A proline sits in a surface loop of bacterial acyl carrier protein, beside a small hydrophobic patch edged with charged helix residues. That surface was the site for a nanobody, revised in rounds of replacements, each made on the best design so far, here called the working design. Nothing was measured: the structures were predicted, and every binding outcome was a computational estimate drawn from them.

Target sequence: MDSIFNKVRSIVAEQLGVDEEEITPNTSFEDLNADSLDIVELIMALEEEFDIEIPDEDAEKLTTVGAAVEYIREHIK

Starting nanobody: QVQLQESGGGLVQAGGSLRLSCTTSGFTDGIIAVSWFRQAPGEEREFVGAILVRDGSTDYADSVKGRFTISRDNAKNTFYLQMNSLKTEDTAVYYCAALARLEDPPGESYSYWGQGTQVTVSS

Structure prediction before any mutation:
């Protein structure tokens, strides 16, 4: 019951219009049919929720839900 | 070679308990998460729960929440699914899956799957 994972899952579900039940750590954003604009908006939503900055070069590597959660955990205070 | 191997499946009566193991080896890039899925005959594969390797935090499908617990062996790359208060609808082949980092490109992650272990819950 990880609060970071739950928050990320909720944000991804809202931003991409999918059910939370479709989202697992193994889920890629491509699997959810996210385009480049969707990814930019998703990254911005994550930055706001967790009060972090995600440089473009790092954001490019966050292609799965699990990767995004791990990144956030490493970068929040 | 990357390998995942499930074990611990079997026949158990409703209300009983069973512990599955997922033994991982050959992961040089590091494991981000280990997830459990299940699939009954003629049904789609269903998420059961997951553990994030970095901090051990877990999440579960609503259908198993409060009954199933995922844990990790401190000394080994073995992950467990403890299943309590089993119901006949828990009958399925259970798979573990590991999300691991790929170095290349564009820095995507990749899911590795085990062969599955059968769990049969009788009434």
């Amino acid at each position: 019951m990880d609060s970071i994972f739950n928050k990320v899952r909720s944000i991804v579900a809202e931003q991409l219009g999918v059910d939370e039940e479709e989202i697992t750590p193994n889920t890629s954003f491509e699997d959810l049919n996210a385009d480049s604009l969707d990814i930019v908006e998703l990254i911005m939503a994550l930055e706001e929720e967790f009060d972090i900055e995600i440089p473009d070069e790092d954001a490019e590597k966050l292609t799965t839900v699990g990767a995004a959660v791990e990144y956030i955990r490493e970068h929040i205070k | 070679q990357v390998q995942l191997q499930e074990s611990g499946g079997g026949l158990v009566q409703a209300g009983g308990s069973l512990r599955l193991s997922c033994t991982t080896s050959g992961f040089t890039d590091g494991i981000i998460a280990v997830s459990w899925f299940r699939q009954a005959p003629g049904e789609e594969r269903e998420f059961v729960g997951a553990i994030l390797v970095r901090d051990g935090s877990t999440d579960y499908a609503d259908s198993v929440k409060g009954r199933f617990t995922i844990s990790r062996d401190n000394a080994k790359n073995t992950f467990y699914l403890q299943m309590n208060s089993l119901k006949t609808e828990d009958t399925a082949v259970y798979y573990c899956a590991a999300l691991a980092r790929l170095e290349d490109p564009p820095g995507e992650s990749y899911s590795y799957w085990g062969q599955g272990t059968q769990v049969t819950v009788s009434s």

Residues are numbered sequentially along each chain, not by an antibody scheme. In the starting model, the nanobody's Ala33, Ala50 and Leu52 surrounded that proline, Pro25, while its framework residues Phe37 and Phe47 lay against target Thr24. Its Ser35 and Ser111 hydrogen-bonded to target Asn26, and salt bridges reached the target's Arg9, Arg73 and Glu74.

Round 1 tried L52F in CDR2, which was predicted to improve binding. Leucine had touched only target Pro25, whereas phenylalanine also reached Phe5, Gly66, Val69 and Arg73, suggesting that the broad ring covered the hydrophobic patch more fully. Elsewhere, a backbone hydrogen bond from binder Thr58 to target Met1 disappeared, as did a like-charge approach between binder Asp55 and target Asp2. L52F entered the working design.

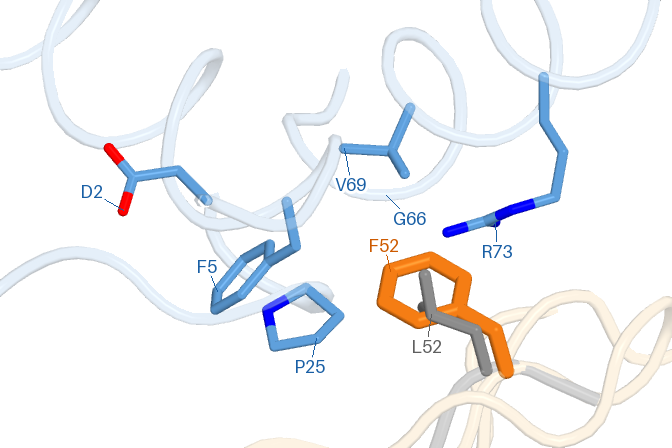
L52F near target Phe5, Pro25 and Val69, with the old side chain gray, the new one orange and target residues blue. Each close-up shows one of several predicted models, with close polar atoms joined by dashes; the text follows the consensus of the predictions, so the two can differ.

In round 2, S35D in CDR1 was predicted to be strongly deleterious. Serine had hydrogen-bonded to target Asn26, and with aspartate the nanobody could not be placed reliably. Partly burying a charge where a neutral hydroxyl had sat may have been costly.

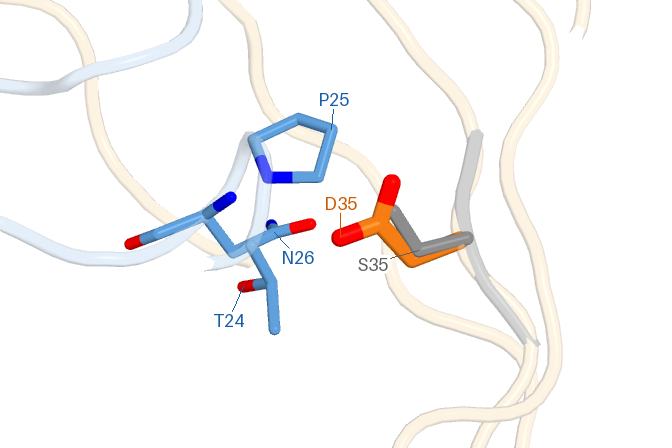
S35D overlaid on the earlier pose, beside target Thr24, Pro25 and Asn26.

S111K in CDR3, tried in round 3, scored far below the working design. It exchanged the other serine bonded to target Asn26 for a long, charged chain, perhaps hard to accommodate against the loop. No dependable complex emerged to confirm this.

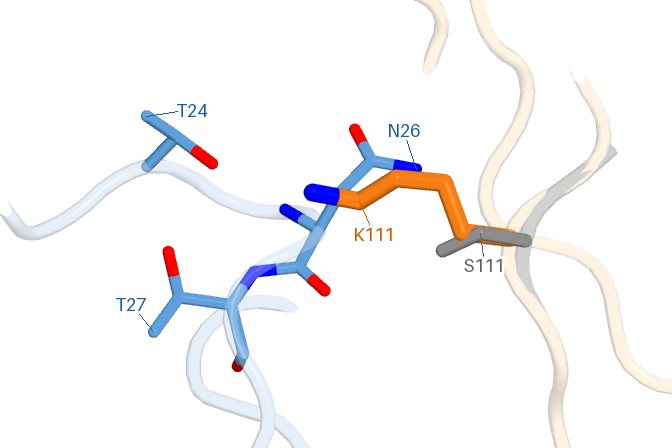
S111K on the earlier pose, near target Thr24, Asn26 and Thr27.

Round 4 brought L99Y in CDR3 and a much poorer predicted binder. Leucine had rested against target Thr64 and Gly66. The variant's position was uncertain, but glycine lets a partner come close to the backbone, where a rigid ring may not have fitted.

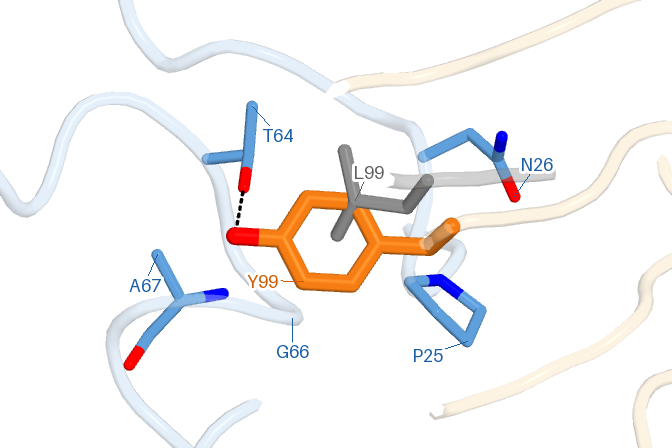
L99Y with target Thr64, Gly66 and Ala67.

Round 5 combined P105G+S111I in CDR3, and the pair was predicted to be beneficial. Position 105 had no stable target contact before or after. Ile111 lay against target Asn26, trading a hydrogen bond for packing. Hydrogen bonds from binder Ser35 to target Asn26 and binder Ser109 to target Thr64 also went, along with a salt bridge that binder Arg101 had been making to target Glu70. Better packing or a more flexible loop may have outweighed those losses, though neither replacement could be credited alone. Both were carried forward.

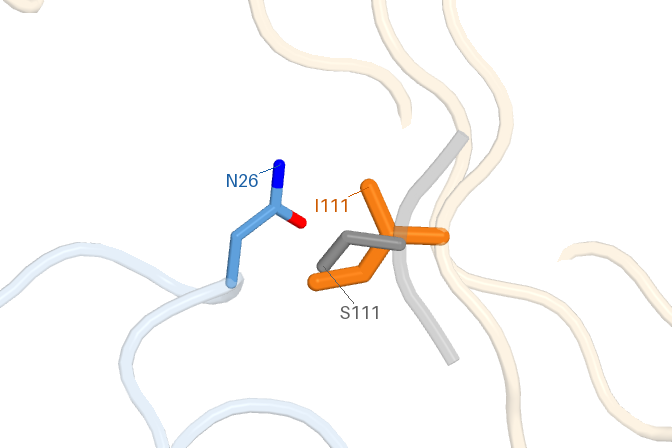
S111I beside target Asn26.

E108R, the CDR3 replacement of round 6, was predicted to impair binding severely. Glutamate had only grazed target Lys61, and the arginine variant had no convincing placement. Repulsion from that lysine was plausible, but so faint a contact hardly explained the size of the drop.

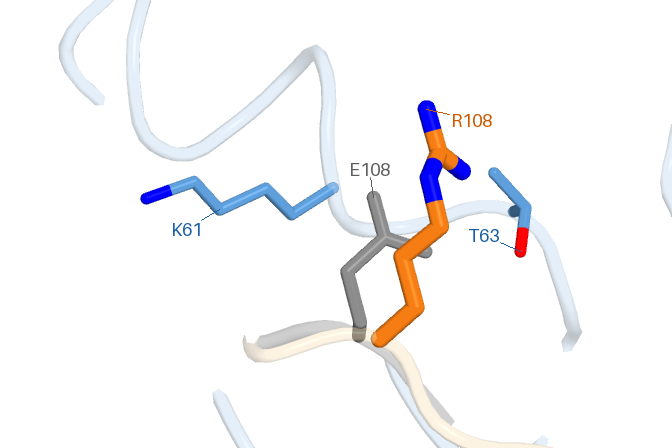
E108R on the earlier pose, near target Lys61 and Thr63.

In round 7, I111Y scored far below the working design. Isoleucine had fitted against target Asn26, while tyrosine left the binding mode unresolved. Like lysine before it, tyrosine may have been too long for this spot.

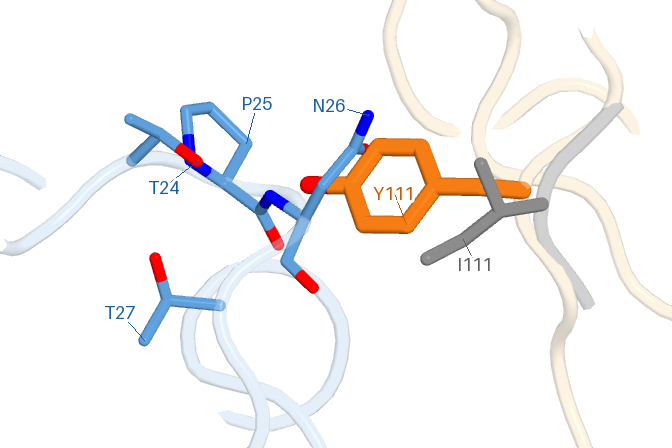
I111Y on the earlier pose, alongside target Thr24 through Thr27.

Round 8 tested D59H in CDR2, predicted to be very harmful. Aspartate had formed a salt bridge with target Arg9 and leaned on Phe5. Histidine gave no trustworthy complex, possibly because it lacked the negative charge that paired with the arginine.

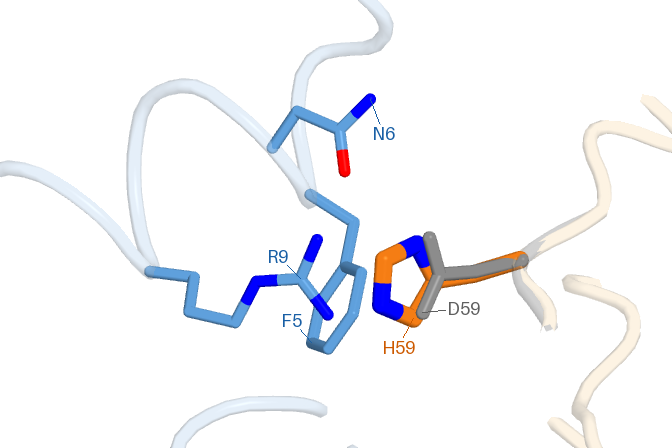
D59H on the earlier pose, with target Phe5, Asn6 and Arg9.

With I32P in CDR1, round 9 produced a far poorer predicted binder. Isoleucine had lain against target Glu70, and the variant could not be positioned with confidence. Proline has less reach and restricts the backbone, so it may have both lost the contact and bent the loop.

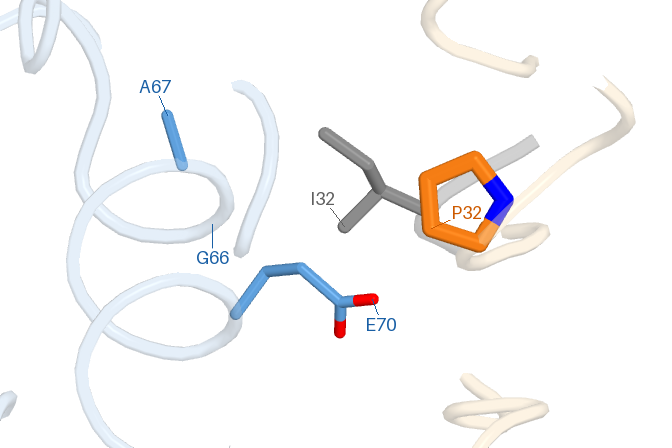
I32P on the earlier pose, near target Gly66, Ala67 and Glu70.

D59I, in round 10, was predicted to be strongly deleterious. Isoleucine could in principle pack against target Phe5 but could not pair with Arg9, and no reliable arrangement was found. Together with the histidine result, this pointed to a need for aspartate's charge or small size.

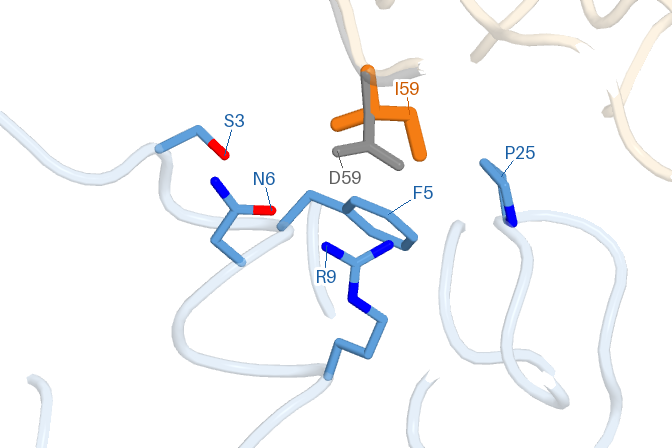
D59I on the earlier pose, with target Phe5, Arg9 and Pro25.

Round 11 paired F52D+P106V and scored far below the working design. Binder Phe52 had covered target Phe5, Pro25, Gly66 and Val69, whereas Pro106 in CDR3 had only brushed target Lys61. A charge on the hydrophobic patch seemed the likelier cause, but with two changes and no settled complex, that remained an inference.

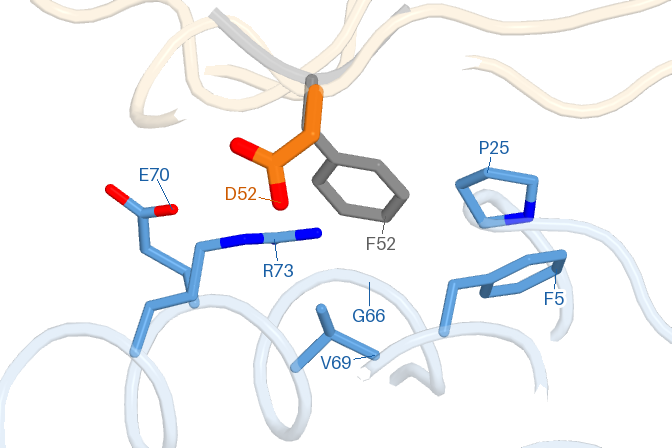
F52D on the earlier pose, among target Phe5, Pro25, Gly66 and Val69.

Round 12 tried F52I alone, which was predicted to impair binding greatly. The ring spanning the patch around target Pro25 gave way to a shorter, branched chain, and the nanobody's placement became uncertain. Since leucine had also scored below phenylalanine, the patch apparently needed reach and flatness as well as hydrophobicity.

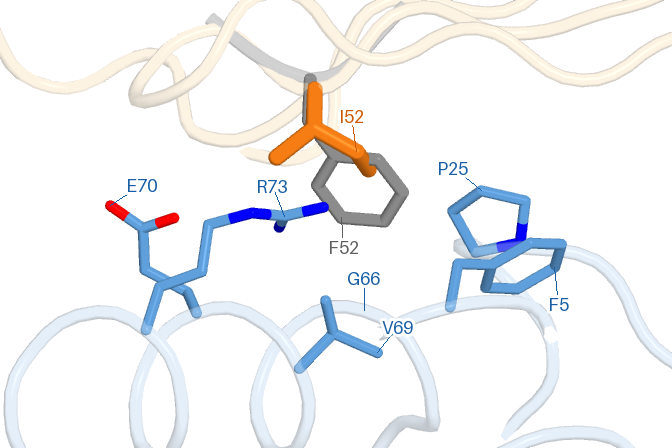
F52I on the earlier pose, facing target Phe5, Pro25, Gly66 and Val69.

In round 13, R101K+I111L in CDR3 was predicted to be very harmful. Binder Arg101 had formed a salt bridge with target Glu74, and Ile111 had touched target Asn26. Charge and hydrophobicity were preserved, yet no credible complex resulted, so side-chain shape probably mattered at one position or both.

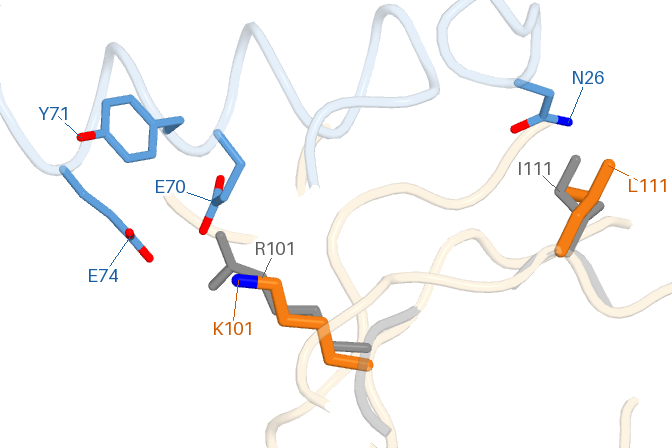
R101K+I111L with target Asn26, Glu70, Tyr71 and Glu74.

Round 14 introduced R54Y+S109Y, in CDR2 and CDR3, and gave a poorer predicted binder. Arg54 had formed salt bridges with target Glu70 and Glu74, whereas Tyr54 lay against target Ile4, Val69 and Arg73. Ser109 had skimmed target Thr64 and Ala67, whereas Tyr109 met Lys61, Leu62, Ala67 and Glu70. Binder Asp55 also lost its packing and salt bridge with target Arg73. The added aromatic contact seemingly did not repay the lost charge pairs.

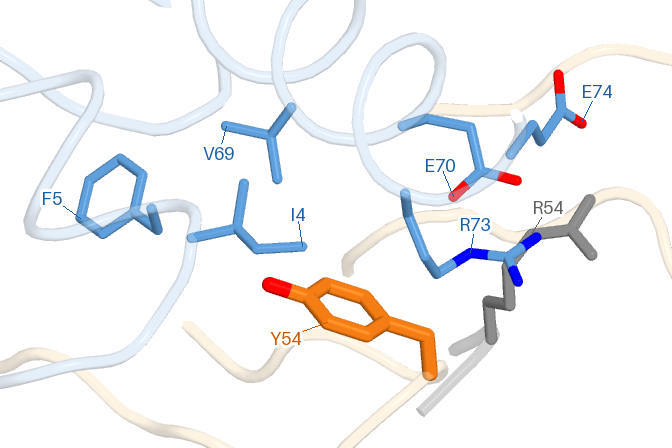
R54Y among target Ile4, Val69, Glu70, Arg73 and Glu74.

S57V in CDR2, tried in round 15, was predicted to be helpful. Serine had made only glancing contact with target Arg73, while valine settled against target Ser3, perhaps filling out the edge of the interface with its methyl groups. Binder Arg54 stopped packing against target Glu70 but kept their salt bridge. S57V joined the working design.

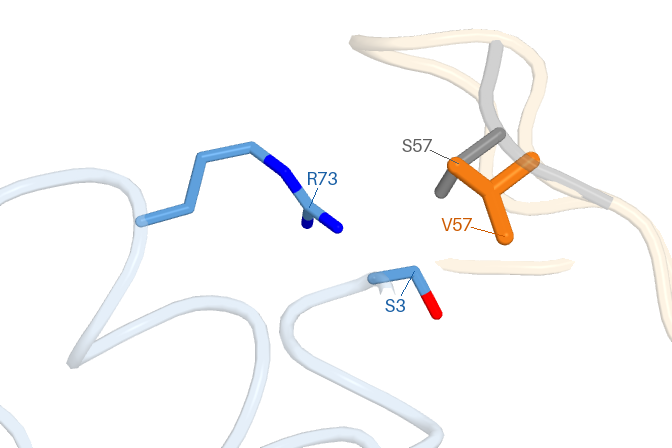
S57V with target Ser3 and Arg73.

In round 16, D55W in CDR2 scored far below the working design. Aspartate had lain against target Arg73 and paired with its charge. Tryptophan yielded no dependable placement, plausibly because it removed that attraction while adding considerable bulk.

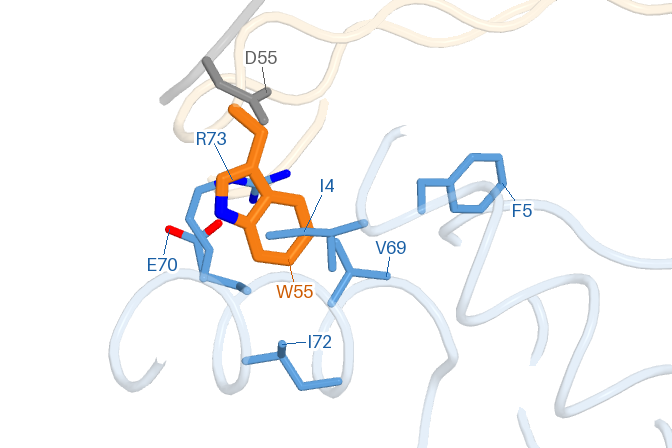
D55W on the earlier pose, near target Ile4, Val69 and Arg73.

Round 17 tested V34I+V57S, predicted to be strongly deleterious. Restoring serine at position 57 gave up the contact with target Ser3, and position 34 in CDR1 had no lasting target contact in either form. The contacts did not fully explain so large a drop; the bigger Ile34 may have disturbed the nanobody's own packing.

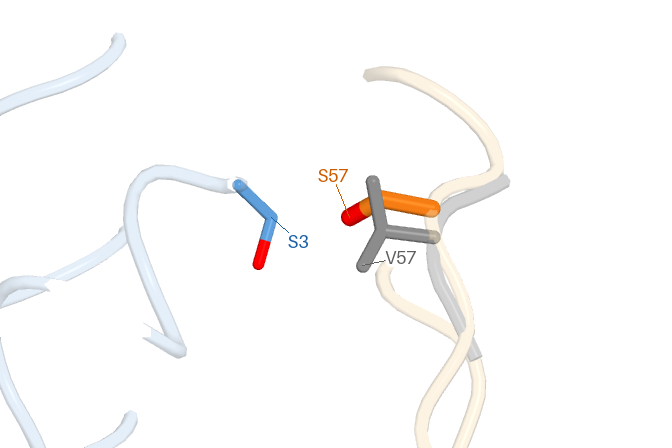
V57S beside target Ser3.

L99S, in round 18, made a much poorer predicted binder. Leucine had covered target Gly66, and serine left the complex ill-defined. With tyrosine also scoring poorly, the position seemed to suit a medium-sized nonpolar side chain.

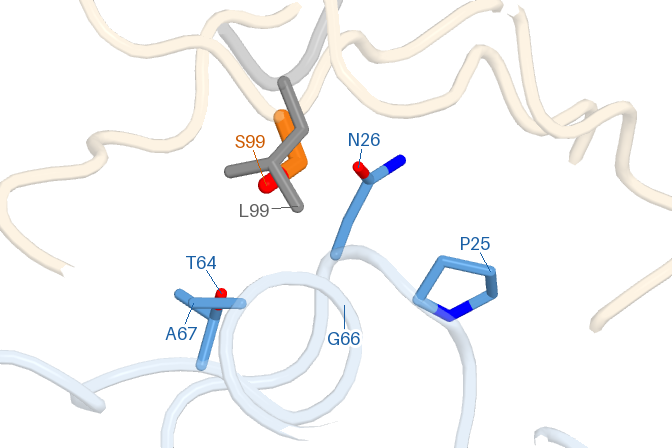
L99S with target Thr64, Gly66 and Ala67.

Round 19 tried I111D, which was predicted to impair binding. Aspartate lay against target Asn26 as isoleucine had. Binder Ser35 even regained its hydrogen bond to that residue, and binder Ile32 and Phe37 picked up contacts with target Gly66 and Thr24, respectively. These gains did not explain the result, but stripping water from a carboxylate may have cost more than they returned.

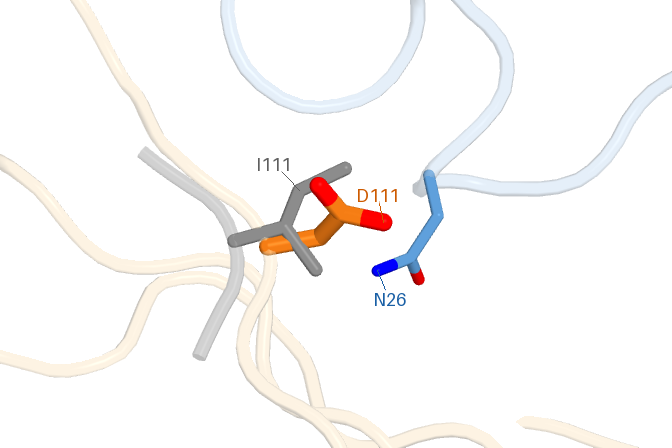
I111D beside target Asn26.

The best design overall was the one from round 15, carrying L52F+S57V+P105G+S111I. It was a far better predicted binder than the starting nanobody, although confidence in its modelled interface was only moderate.

Final nanobody: QVQLQESGGGLVQAGGSLRLSCTTSGFTDGIIAVSWFRQAPGEEREFVGAIFVRDGVTDYADSVKGRFTISRDNAKNTFYLQMNSLKTEDTAVYYCAALARLEDGPGESYIYWGQGTQVTVSS

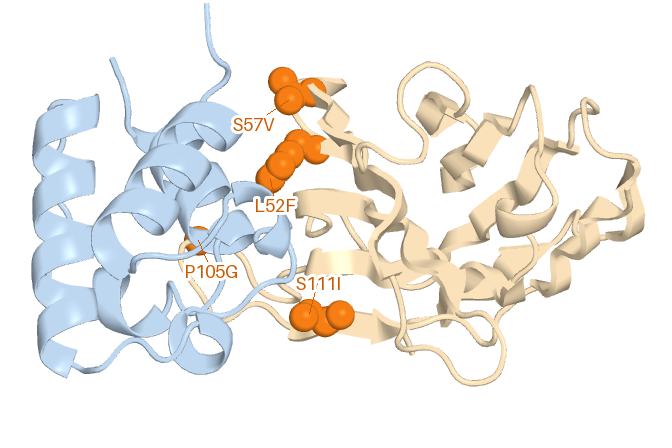
The final complex, with the target pale blue, the nanobody pale orange and side chains that differ from the start as orange spheres.

For this target, the predictions favored a closely fitted nonpolar center. Binder position 52 did best with a flat aromatic ring across target Phe5, Pro25, Gly66 and Val69, accompanied by the binder's Ala33, Phe47 and Ala50, which were never varied. Around it, moderately sized aliphatic side chains were preferred: Leu99 on target Gly66, Ile32 on target Glu70, Val57 on target Ser3 and Ile111 on target Asn26.

At the rim, the predictions favored keeping complementary charges, with binder Asp59 and Asp55 facing target Arg9 and Arg73. The same appeared to hold for binder Arg54 and Arg101 opposite target Glu70 and Glu74, though those arginines were only changed alongside other residues. The changes to avoid were new charges beside target Asn26 or on the hydrophobic patch, tyrosine at binder positions 99 and 111, serine at 99, proline at 32, charge reversal at 108, and giving up a salt bridge for a bulkier side chain.